The binder covers a patch of a peptidyl-prolyl cis-trans isomerase domain where aromatic side chains from strands and helices lie among several loops. It is a nanobody, and both chains are numbered sequentially, without an antibody numbering scheme. Every structure and verdict here comes from computation, with no affinity measured.

Target sequence: MNGMKVETLKQGSGEESKNGDTVNVHYTGTLEDGTKFDSSVDRNQPFSFTLGAGQVIKGWDLGVLGMKIGEKRKLTIPSDLGYGSTGTPGGPIPPNATLIFEVELLGINN

Starting nanobody: QVQLVETGGGLVQPGGSLKLSCAASGSTIRYYYMGWYRQAPGKQRELVATMFYDGTTYSEDSVKGRFTISRDNAKNTVYLQMNSLKPEDTAVYYCNAKPGLISLEGYWGQGTQVTVSS

Predicted complex (target, then binder):
């Protein structure tokens, strides 16, 4: 167990995302106190990344793996899998923060 | 793909001012997490100022009150207004653009040299 909590909020269908896939998601991130710090939904612009490639925080590479299109997950990411003891200097993530994300998989290799 | 080009660097006397520009192409940066960083010789790159996706800004303590980050969405450009410059501000200044905080690296410009010397 990597210390991350993964909850399915909405089931998807079809093939599962795999390491090496380019995945397309909508997400909203909050701190434990509910403070929103990032959201692709607010920007009305889906976010894409290569899964398992270290392009995003480690908790995402682990937590998005295996999602099906249409699936929504709630990820509770401990700081070791997020921004660690550094946080985001000059940004909204304090040191040692636990992060809560809702992530919806919109597409795979589109 | 976002490409960033910094301009506006140069040689300036202590107490002087410069305004750096970071022109973006390839995508609109309206909602991006934008930042200015600097790297002095022999030192690691350090944060100077950021602009959050909602327009909120932050400046590092060493430059607070002297440097201001701003954005012109019509020109797809981010600025760094640098006032009351000191020799310790001498560095290459880089612009960084992330489509979200979740991105670890984002997109970097090539940098522009700022030299503060009498």
């Amino acid at each position: 167990m990597n210390g991350m909590k993964v909850e399915t909020l909405k089931q998807g269908s079809g093939e599962e995302s795999k390491n090496g896939d380019t995945v397309n998601v909508h997400y909203t991130g909050t701190l434990e106190d509910g403070t929103k710090f990032d959201s692709s939904v607010d920007r009305n612009q889906p976010f894409s990344f290569t899964l398992g490639a270290g392009q995003v925080i480690k908790g995402w590479d682990l937590g998005v793996l295996g999602m099906k299109i249409g699936e929504k997950r709630k990820l509770t990411i401990p700081s070791d899998l997020g921004y660690g003891s550094t946080g985001t200097p000059g940004g909204p993530i304090p040191p040692n923060a636990t992060l809560i994300f809702e992530v919806e998989l919109l597409g795979i290799n589109n | 793909q976002v490409q960033l080009v910094e301009t506006g660097g140069g040689l300036v006397q202590p107490g002087g001012s410069l305004k750096l520009s970071c022109a973006a192409s390839g995508s609109t940066i309206r909602y991006y997490y934008m930042g200015w960083y600097r790297q002095a010789p022999g030192k690691q790159r350090e944060l100077v100022a950021t602009m959050f996706y909602d327009g909120t800004t932050y400046s590092e303590d060493s430059v607070k009150g002297r440097f201001t980050i701003s954005r012109d969405n019509a020109k797809n450009t981010v600025y760094l207004q640098m006032n009351s410059l000191k020799p310790e501000d001498t560095a290459v200044y880089y612009c960084n653009a992330k489509p979200g905080l979740i991105s670890l690296e984002g997109y970097w410009g090539q940098g522009t040299q700022v030299t503060v010397s009498s």

At the outset, the binder's CDR3 runs across target Phe47, Trp60, Tyr83 and the Gln55–Ile57 loop. CDR2 meets target Phe37, Asp38 and the loop around Gly90, while CDR1 reaches target Arg43. All substitutions are in the binder, and each mutant is made from and compared with the working design, the best so far.

Does p.Tyr33Val/p.Phe52Tyr/p.Ile102Val improve complementarity with the target? Yes, predicted binding improves, and this mutant becomes the working design. The binder shifts. In CDR2, Phe52 lay against target Phe37 and Pro92, whereas Tyr52 lines target Thr88–Gly91 and hydrogen-bonds to the Pro89 backbone. In CDR3, the shorter Val102 stays among target Phe47, Ile57, Trp60 and Phe101, losing Val56 but adding a backbone hydrogen bond with Ile57. CDR1 position 33 gives up only glancing contact. The new hydrogen bonds may outweigh those lost to target Gly90 and Arg43, but no substitution can be credited alone.

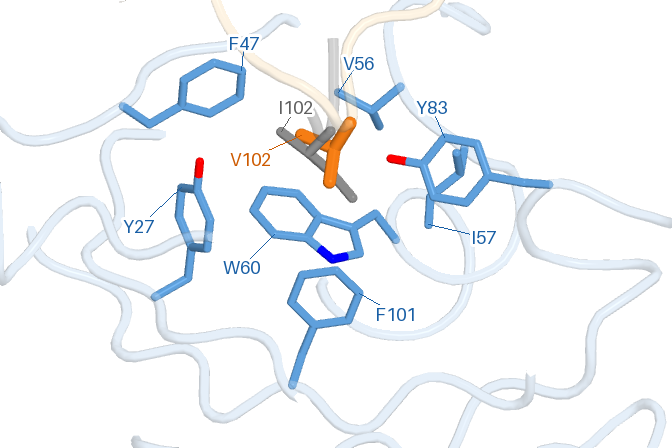
The p.Ile102Val site among target Phe47, Ile57, Trp60 and Phe101, with the old side chain gray, the new one orange and target residues blue. These views use one predicted model apiece and draw its polar contacts as dashes; some don't hold up in repeat predictions, and the text doesn't count them.

Does p.Gly100Gln/p.Ser103Leu/p.Leu104Tyr make the nanobody bind better? No, it is predicted to bind far worse. Gly100 and Ser103 only grazed target Phe47, while Leu104 rested along target Gln55–Ile57. Enlarging all three may crowd CDR3, but the mutant cannot be placed reliably on the target, so the cause stays uncertain.

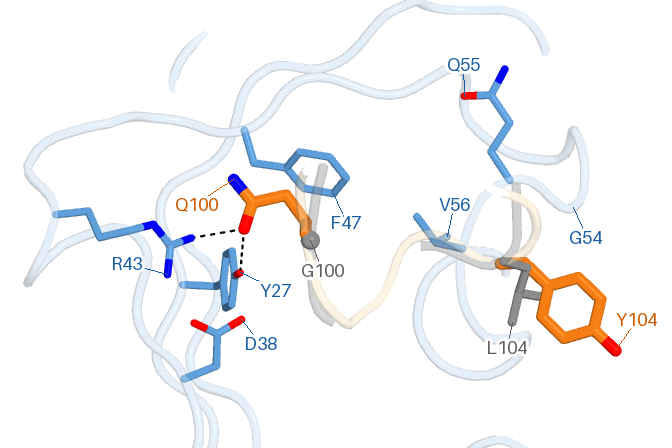
The p.Leu104Tyr and p.Gly100Gln sites with target Tyr27, Phe47, Gln55 and Val56.

Does p.Leu101Phe weaken or strengthen the association? It weakens it in the prediction. Leu101, in CDR3, fits against target Phe37, Thr88, Pro92 and Ile93. The ring keeps most of these and adds contact with target Asp38, but loses Ile93, and binder Glu105 draws away from target Gln55. A branched aliphatic side chain may fill this hydrophobic recess better than a flat ring.

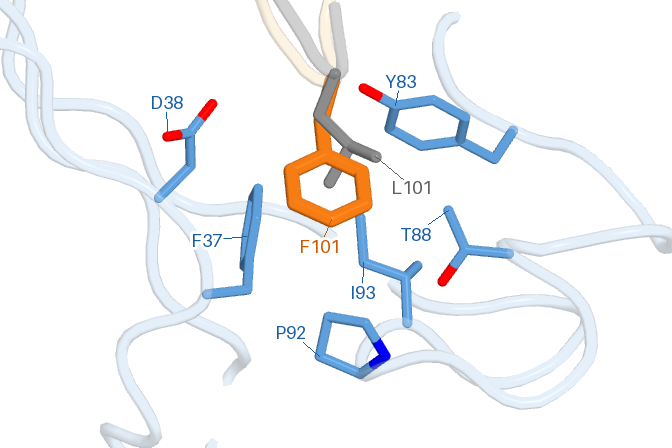
The p.Leu101Phe site with target Phe37, Asp38, Pro92 and Ile93.

Would p.Tyr58Leu tighten or loosen the grip on the target? It is expected to loosen it greatly. Tyr58, in CDR2, lies against target Pro89 and Gly90, and with leucine no dependable binding arrangement emerges. Proline and glycine offer surfaces well suited to an aromatic face, which leucine probably cannot replace.

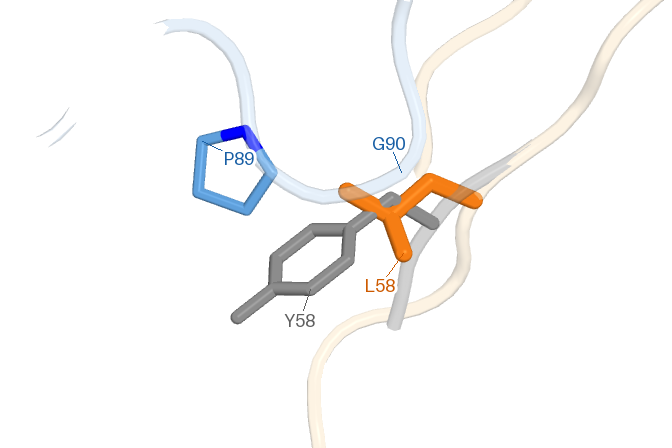
The p.Tyr58Leu site beside target Pro89 and Gly90.

Does p.Leu104Phe leave affinity intact? No, predicted affinity drops. Like leucine, Phe104 touches target Gln55, Val56 and Ile57 and keeps the backbone hydrogen bond with Gln55. The differences lie elsewhere: binder Leu101 loses target Thr88 and Ile93, Tyr52 trades target Pro89 for Pro92, and CDR3 gains backbone bonds to target Asp38 and Arg43. The larger ring may reseat the loop, though this mixed exchange does not clearly explain the drop.

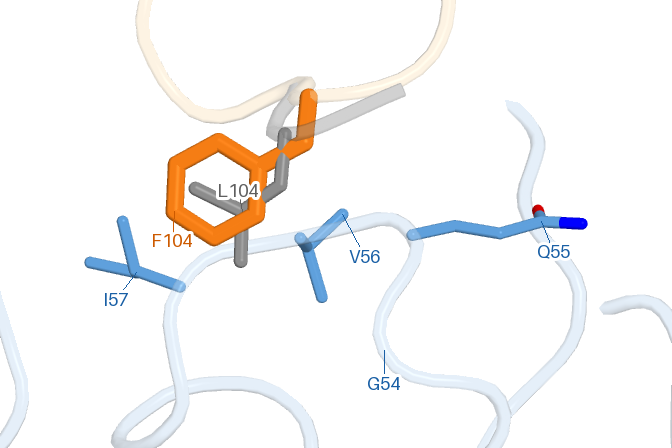
The p.Leu104Phe site along target Gln55, Val56 and Ile57.

Would p.Tyr52Thr/p.Tyr53Asp/p.Glu105Ser hurt how the binder sticks? Yes, it is predicted to hurt. Thr52 has no lasting contact where tyrosine lined target Thr88–Gly91, and in the shifted complex binder Tyr58 leaves that loop too. Asp53 forms a salt bridge with target Arg43, but sits near the like charge of target Asp38, which Tyr53 had hydrogen-bonded. Ser105 only brushes target Gln55, where glutamate packed. Lost packing and repulsion plausibly outweigh the salt bridge.

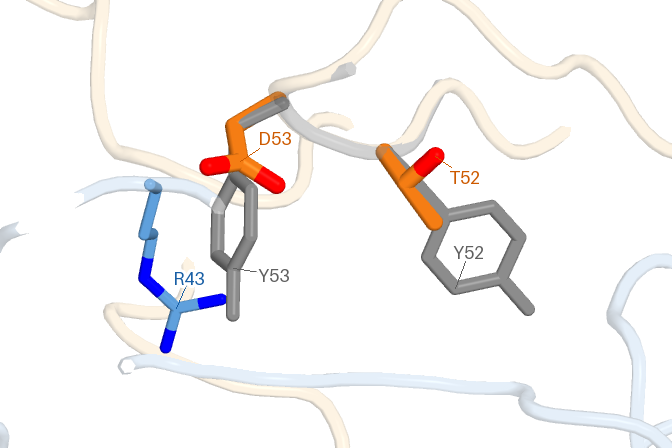
The p.Tyr52Thr and p.Tyr53Asp sites with target Arg43, the old binder overlaid on the new pose.

Does p.Tyr31Leu/p.Tyr53Phe give a better fit to the target? Yes, computed binding improves, and both substitutions enter the working design. Leu31, in CDR1, keeps contact with target Arg43 and adds Gln45. Phe53 gives up the hydrogen bond to target Asp38 but lies against both Asp38 and Arg43. Meanwhile, the backbones of binder Pro99 and Leu101 gain hydrogen bonds to target Arg43 and Asp38, respectively. The pair may let CDR3 settle closer, though their shares cannot be separated.

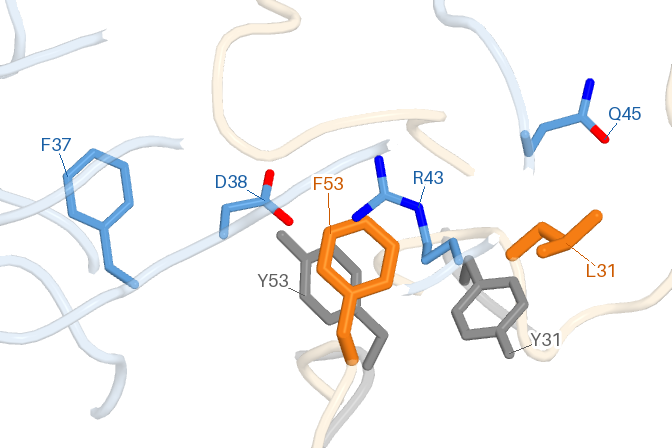
The p.Tyr53Phe and p.Tyr31Leu sites with target Asp38, Arg43 and Gln45.

Does p.Gly100Ser make the binder hold the target better? Yes, predicted binding goes up, and serine is carried forward. Glycine merely skimmed target Tyr27, Asp38, Arg43 and Phe47. Serine hydrogen-bonds to Tyr27 and packs against Phe47, while binder Val102 regains target Val56. A small hydroxyl-bearing side chain seems to fill spare room and find a polar partner there.

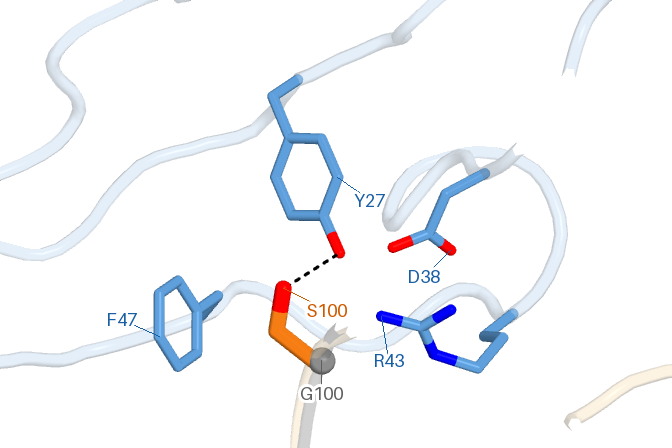
The p.Gly100Ser site with target Tyr27, Asp38, Arg43 and Phe47.

Does p.Ser100Phe strengthen or weaken the association? It weakens it sharply in the model. The ring touches target Tyr27, Arg43 and Phe47 but cannot make serine's hydrogen bond. Other contacts also go: binder Leu31 with target Arg43, Leu101 with target Phe37, and Val102 with target Val56. The space is probably too small for a ring, which pries its neighbors away.

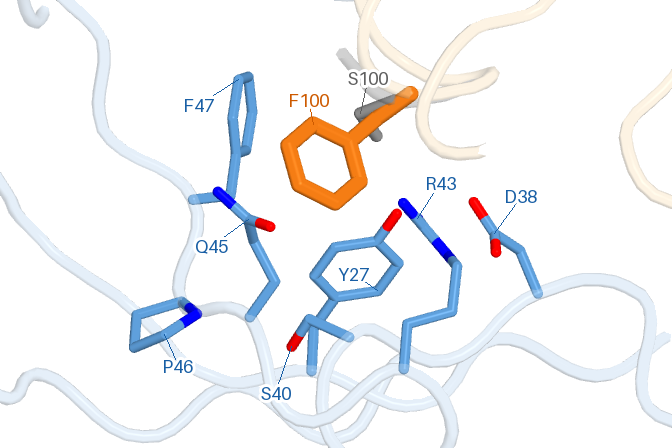
The p.Ser100Phe site with target Tyr27, Arg43 and Phe47.

Would p.Phe53Val tighten or loosen the grip? Loosen it, by prediction. Valine makes no persistent contact where phenylalanine spanned target Asp38 and Arg43, and binder Pro99 loses its backbone bond to Arg43. Binder Leu101 picks up target Thr88 and Ile93, evidently without compensating. Valine appears too short for this position.

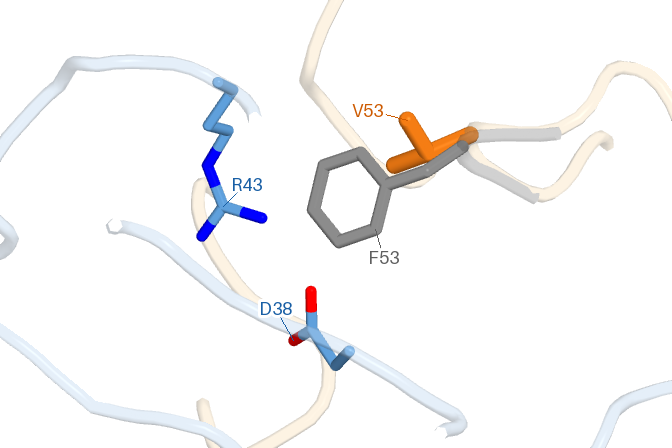
The p.Phe53Val site near target Asp38 and Arg43.

Does p.Arg30Gln/p.Glu105Asp preserve affinity? Yes, predicted affinity is about the same, and the working design is kept. CDR1 position 30 stays clear of the target with either residue, and either acid at CDR3 position 105 only brushes target Gln55. Such peripheral side chains probably have little to gain or lose from these exchanges.

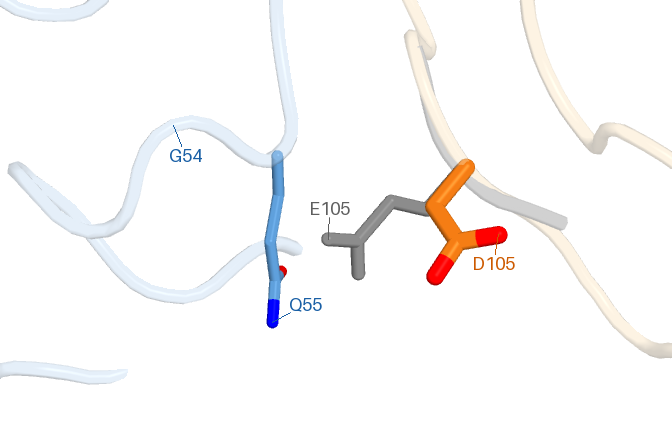
The p.Glu105Asp site near target Gly54 and Gln55.

Would p.Leu101Arg harm the binder's hold? Yes, the predicted harm is large. Arginine retains leucine's contacts with target Phe37, Asp38 and Pro92 and even adds a hydrogen bond to the Phe37 backbone. However, binder Tyr52 loses its packing against target Thr88, Pro89 and Gly90. A long, charged side chain likely suits this nonpolar recess poorly and disturbs the adjoining loop contact.

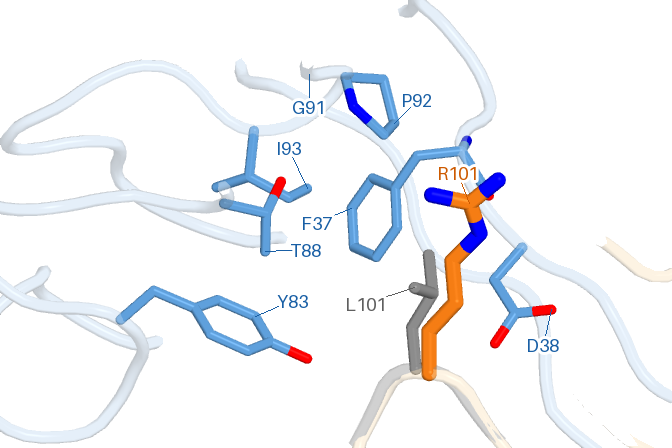
The p.Leu101Arg site with target Phe37, Asp38, Thr88 and Pro92.

Does p.Phe53Tyr/p.Thr56Phe improve complementarity at the interface? No, modelled binding worsens. Tyr53 keeps target Arg43 but loses the Asp38 packing that phenylalanine had, and its earlier hydrogen bond does not return. Binder Phe56, in CDR2, skims target Gly90 just as threonine did. The hydroxyl may be unhelpful here, but the added ring at 56 could share the blame.

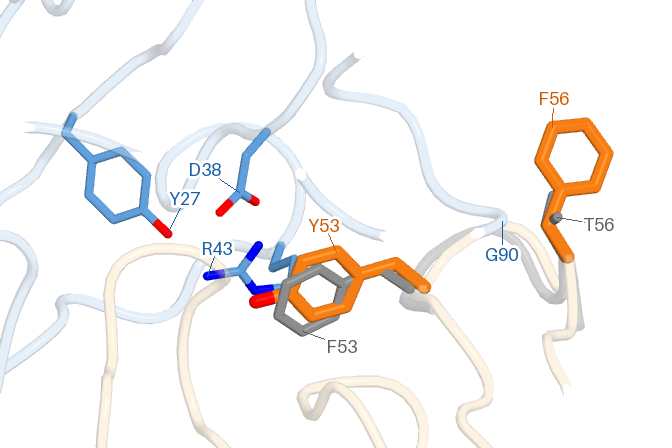
The p.Phe53Tyr and p.Thr56Phe sites with target Asp38, Arg43 and Gly90.

Does p.Ser103Asp make the nanobody bind better? Yes, computed binding rises, and aspartate joins the working design. Serine made only light contact with target Phe47, Gln55 and Val56. Aspartate rests against Phe47, and binder Ser100 now packs against target Tyr27. No salt bridge appears, so the gain may reflect better seating of CDR3 more than charge pairing.

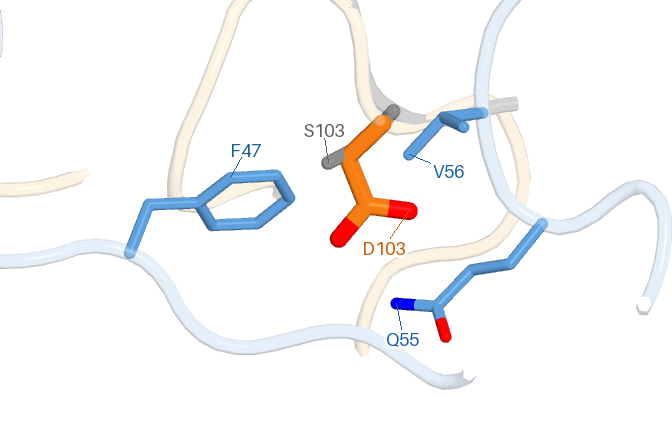
The p.Ser103Asp site with target Phe47, Gln55 and Val56.

Does p.Phe53Trp/p.Val102Ile/p.Asp103Val weaken or strengthen the association? It is predicted to weaken it greatly. Each replacement keeps its predecessor's partners on the target: Asp38 and Arg43 for Trp53, the hydrophobic pocket around Trp60 for Ile102, and Phe47 for Val103. Binder Ser100 exchanges packing on target Tyr27 for a hydrogen bond to target Asp38. Extra bulk may strain the fit, but the contacts do not account for so large a loss.

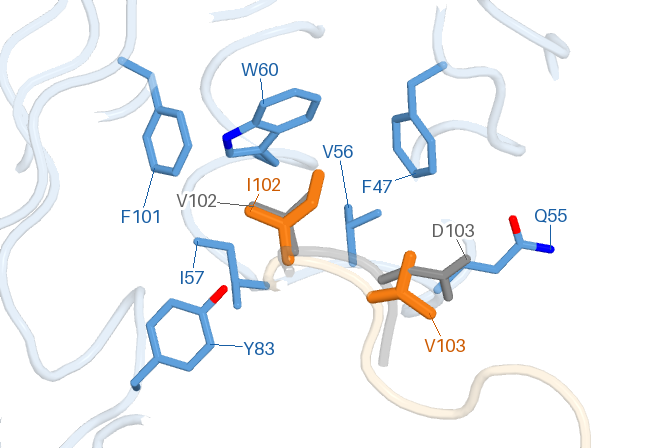
The p.Val102Ile and p.Asp103Val sites with target Phe47, Val56, Ile57 and Trp60.

Would p.Tyr52Ser/p.Pro99Lys tighten or loosen the grip? Loosen it severely, according to the prediction. Serine loses tyrosine's whole contact with target Thr88–Pro92, including the hydrogen bond. Lys99 retains proline's contacts with target Arg43 and Phe47, while binder Leu31 slips off Arg43. The missing ring is a likely cause, although replacing proline may also make CDR3 more flexible.

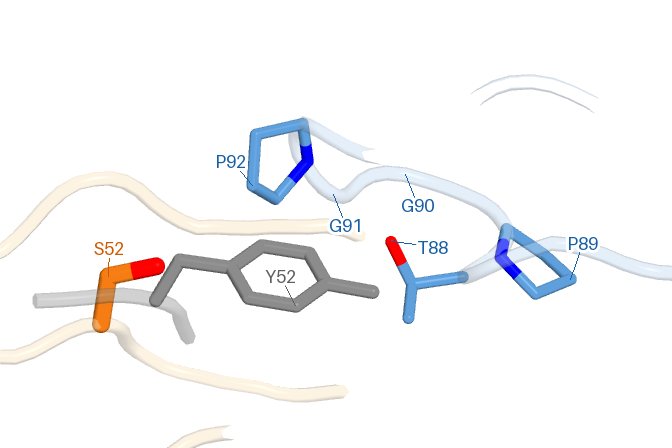
The p.Tyr52Ser site along target Thr88 to Pro92.

Does p.Tyr52Leu/p.Leu104Trp leave affinity intact? No, the expected affinity falls, and the working design stands. Leu52 reaches only Pro92 of the target loop that tyrosine covered. Trp104 keeps leucine's contacts and adds packing on target Tyr83 and a hydrogen bond to the target Val56 backbone. Those additions may fail to repay the loss at 52, or the large ring may itself be a burden.

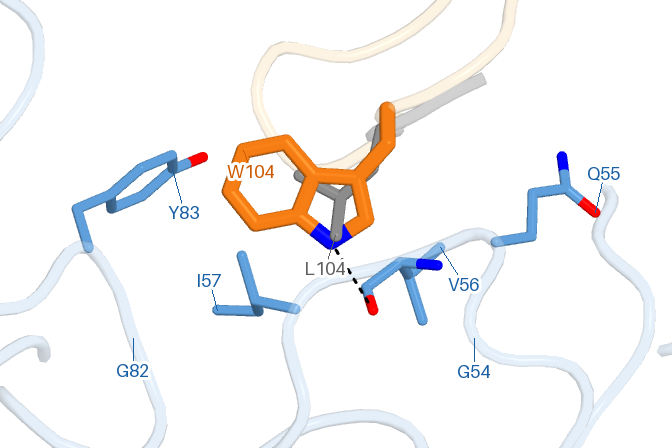
The p.Leu104Trp site with target Gln55, Val56, Ile57 and Tyr83.

The best design overall carries p.Tyr31Leu/p.Tyr33Val/p.Phe52Tyr/p.Tyr53Phe/p.Gly100Ser/p.Ile102Val/p.Ser103Asp. It is predicted to bind far better than the starting nanobody, with a confidently modelled interface.

Final nanobody: QVQLVETGGGLVQPGGSLKLSCAASGSTIRLYVMGWYRQAPGKQRELVATMYFDGTTYSEDSVKGRFTISRDNAKNTVYLQMNSLKPEDTAVYYCNAKPSLVDLEGYWGQGTQVTVSS

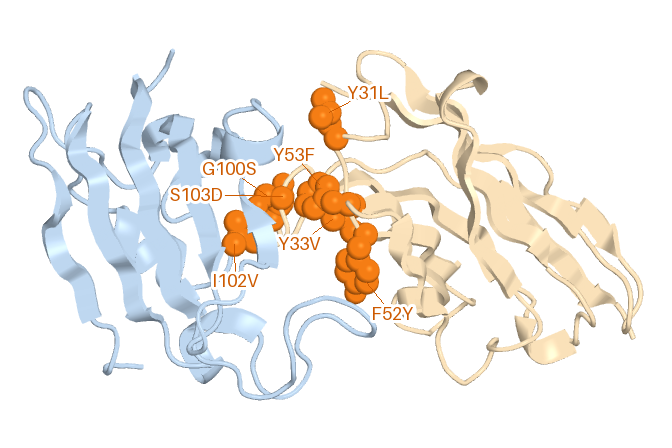
The whole final complex, with the target pale blue, the binder pale orange and side chains that differ from the start as orange spheres.

For this target, the predictions favor a compact CDR3 whose backbone hydrogen-bonds to target Asp38, Arg43, Gln55, Ile57 and Tyr83. Its side chains are best kept modest: serine at 100 to reach target Tyr27, leucine at 101 against target Phe37 and Pro92, aspartate at 103 beside target Phe47, and leucine at 104 along target Gln55–Ile57. Valine at 102 occupies the pocket around target Trp60, though it was never tested alone.

In CDR2 they favor rings: tyrosines at 52 and 58 against the target's Pro89–Gly90 loop, and phenylalanine at 53 across target Asp38 and Arg43, with Leu31 of CDR1 also meeting Arg43. They disfavor shrinking those rings, placing aromatic bulk at 100, 101 or 104, and putting arginine at 101, even when the new side chain makes contacts of its own.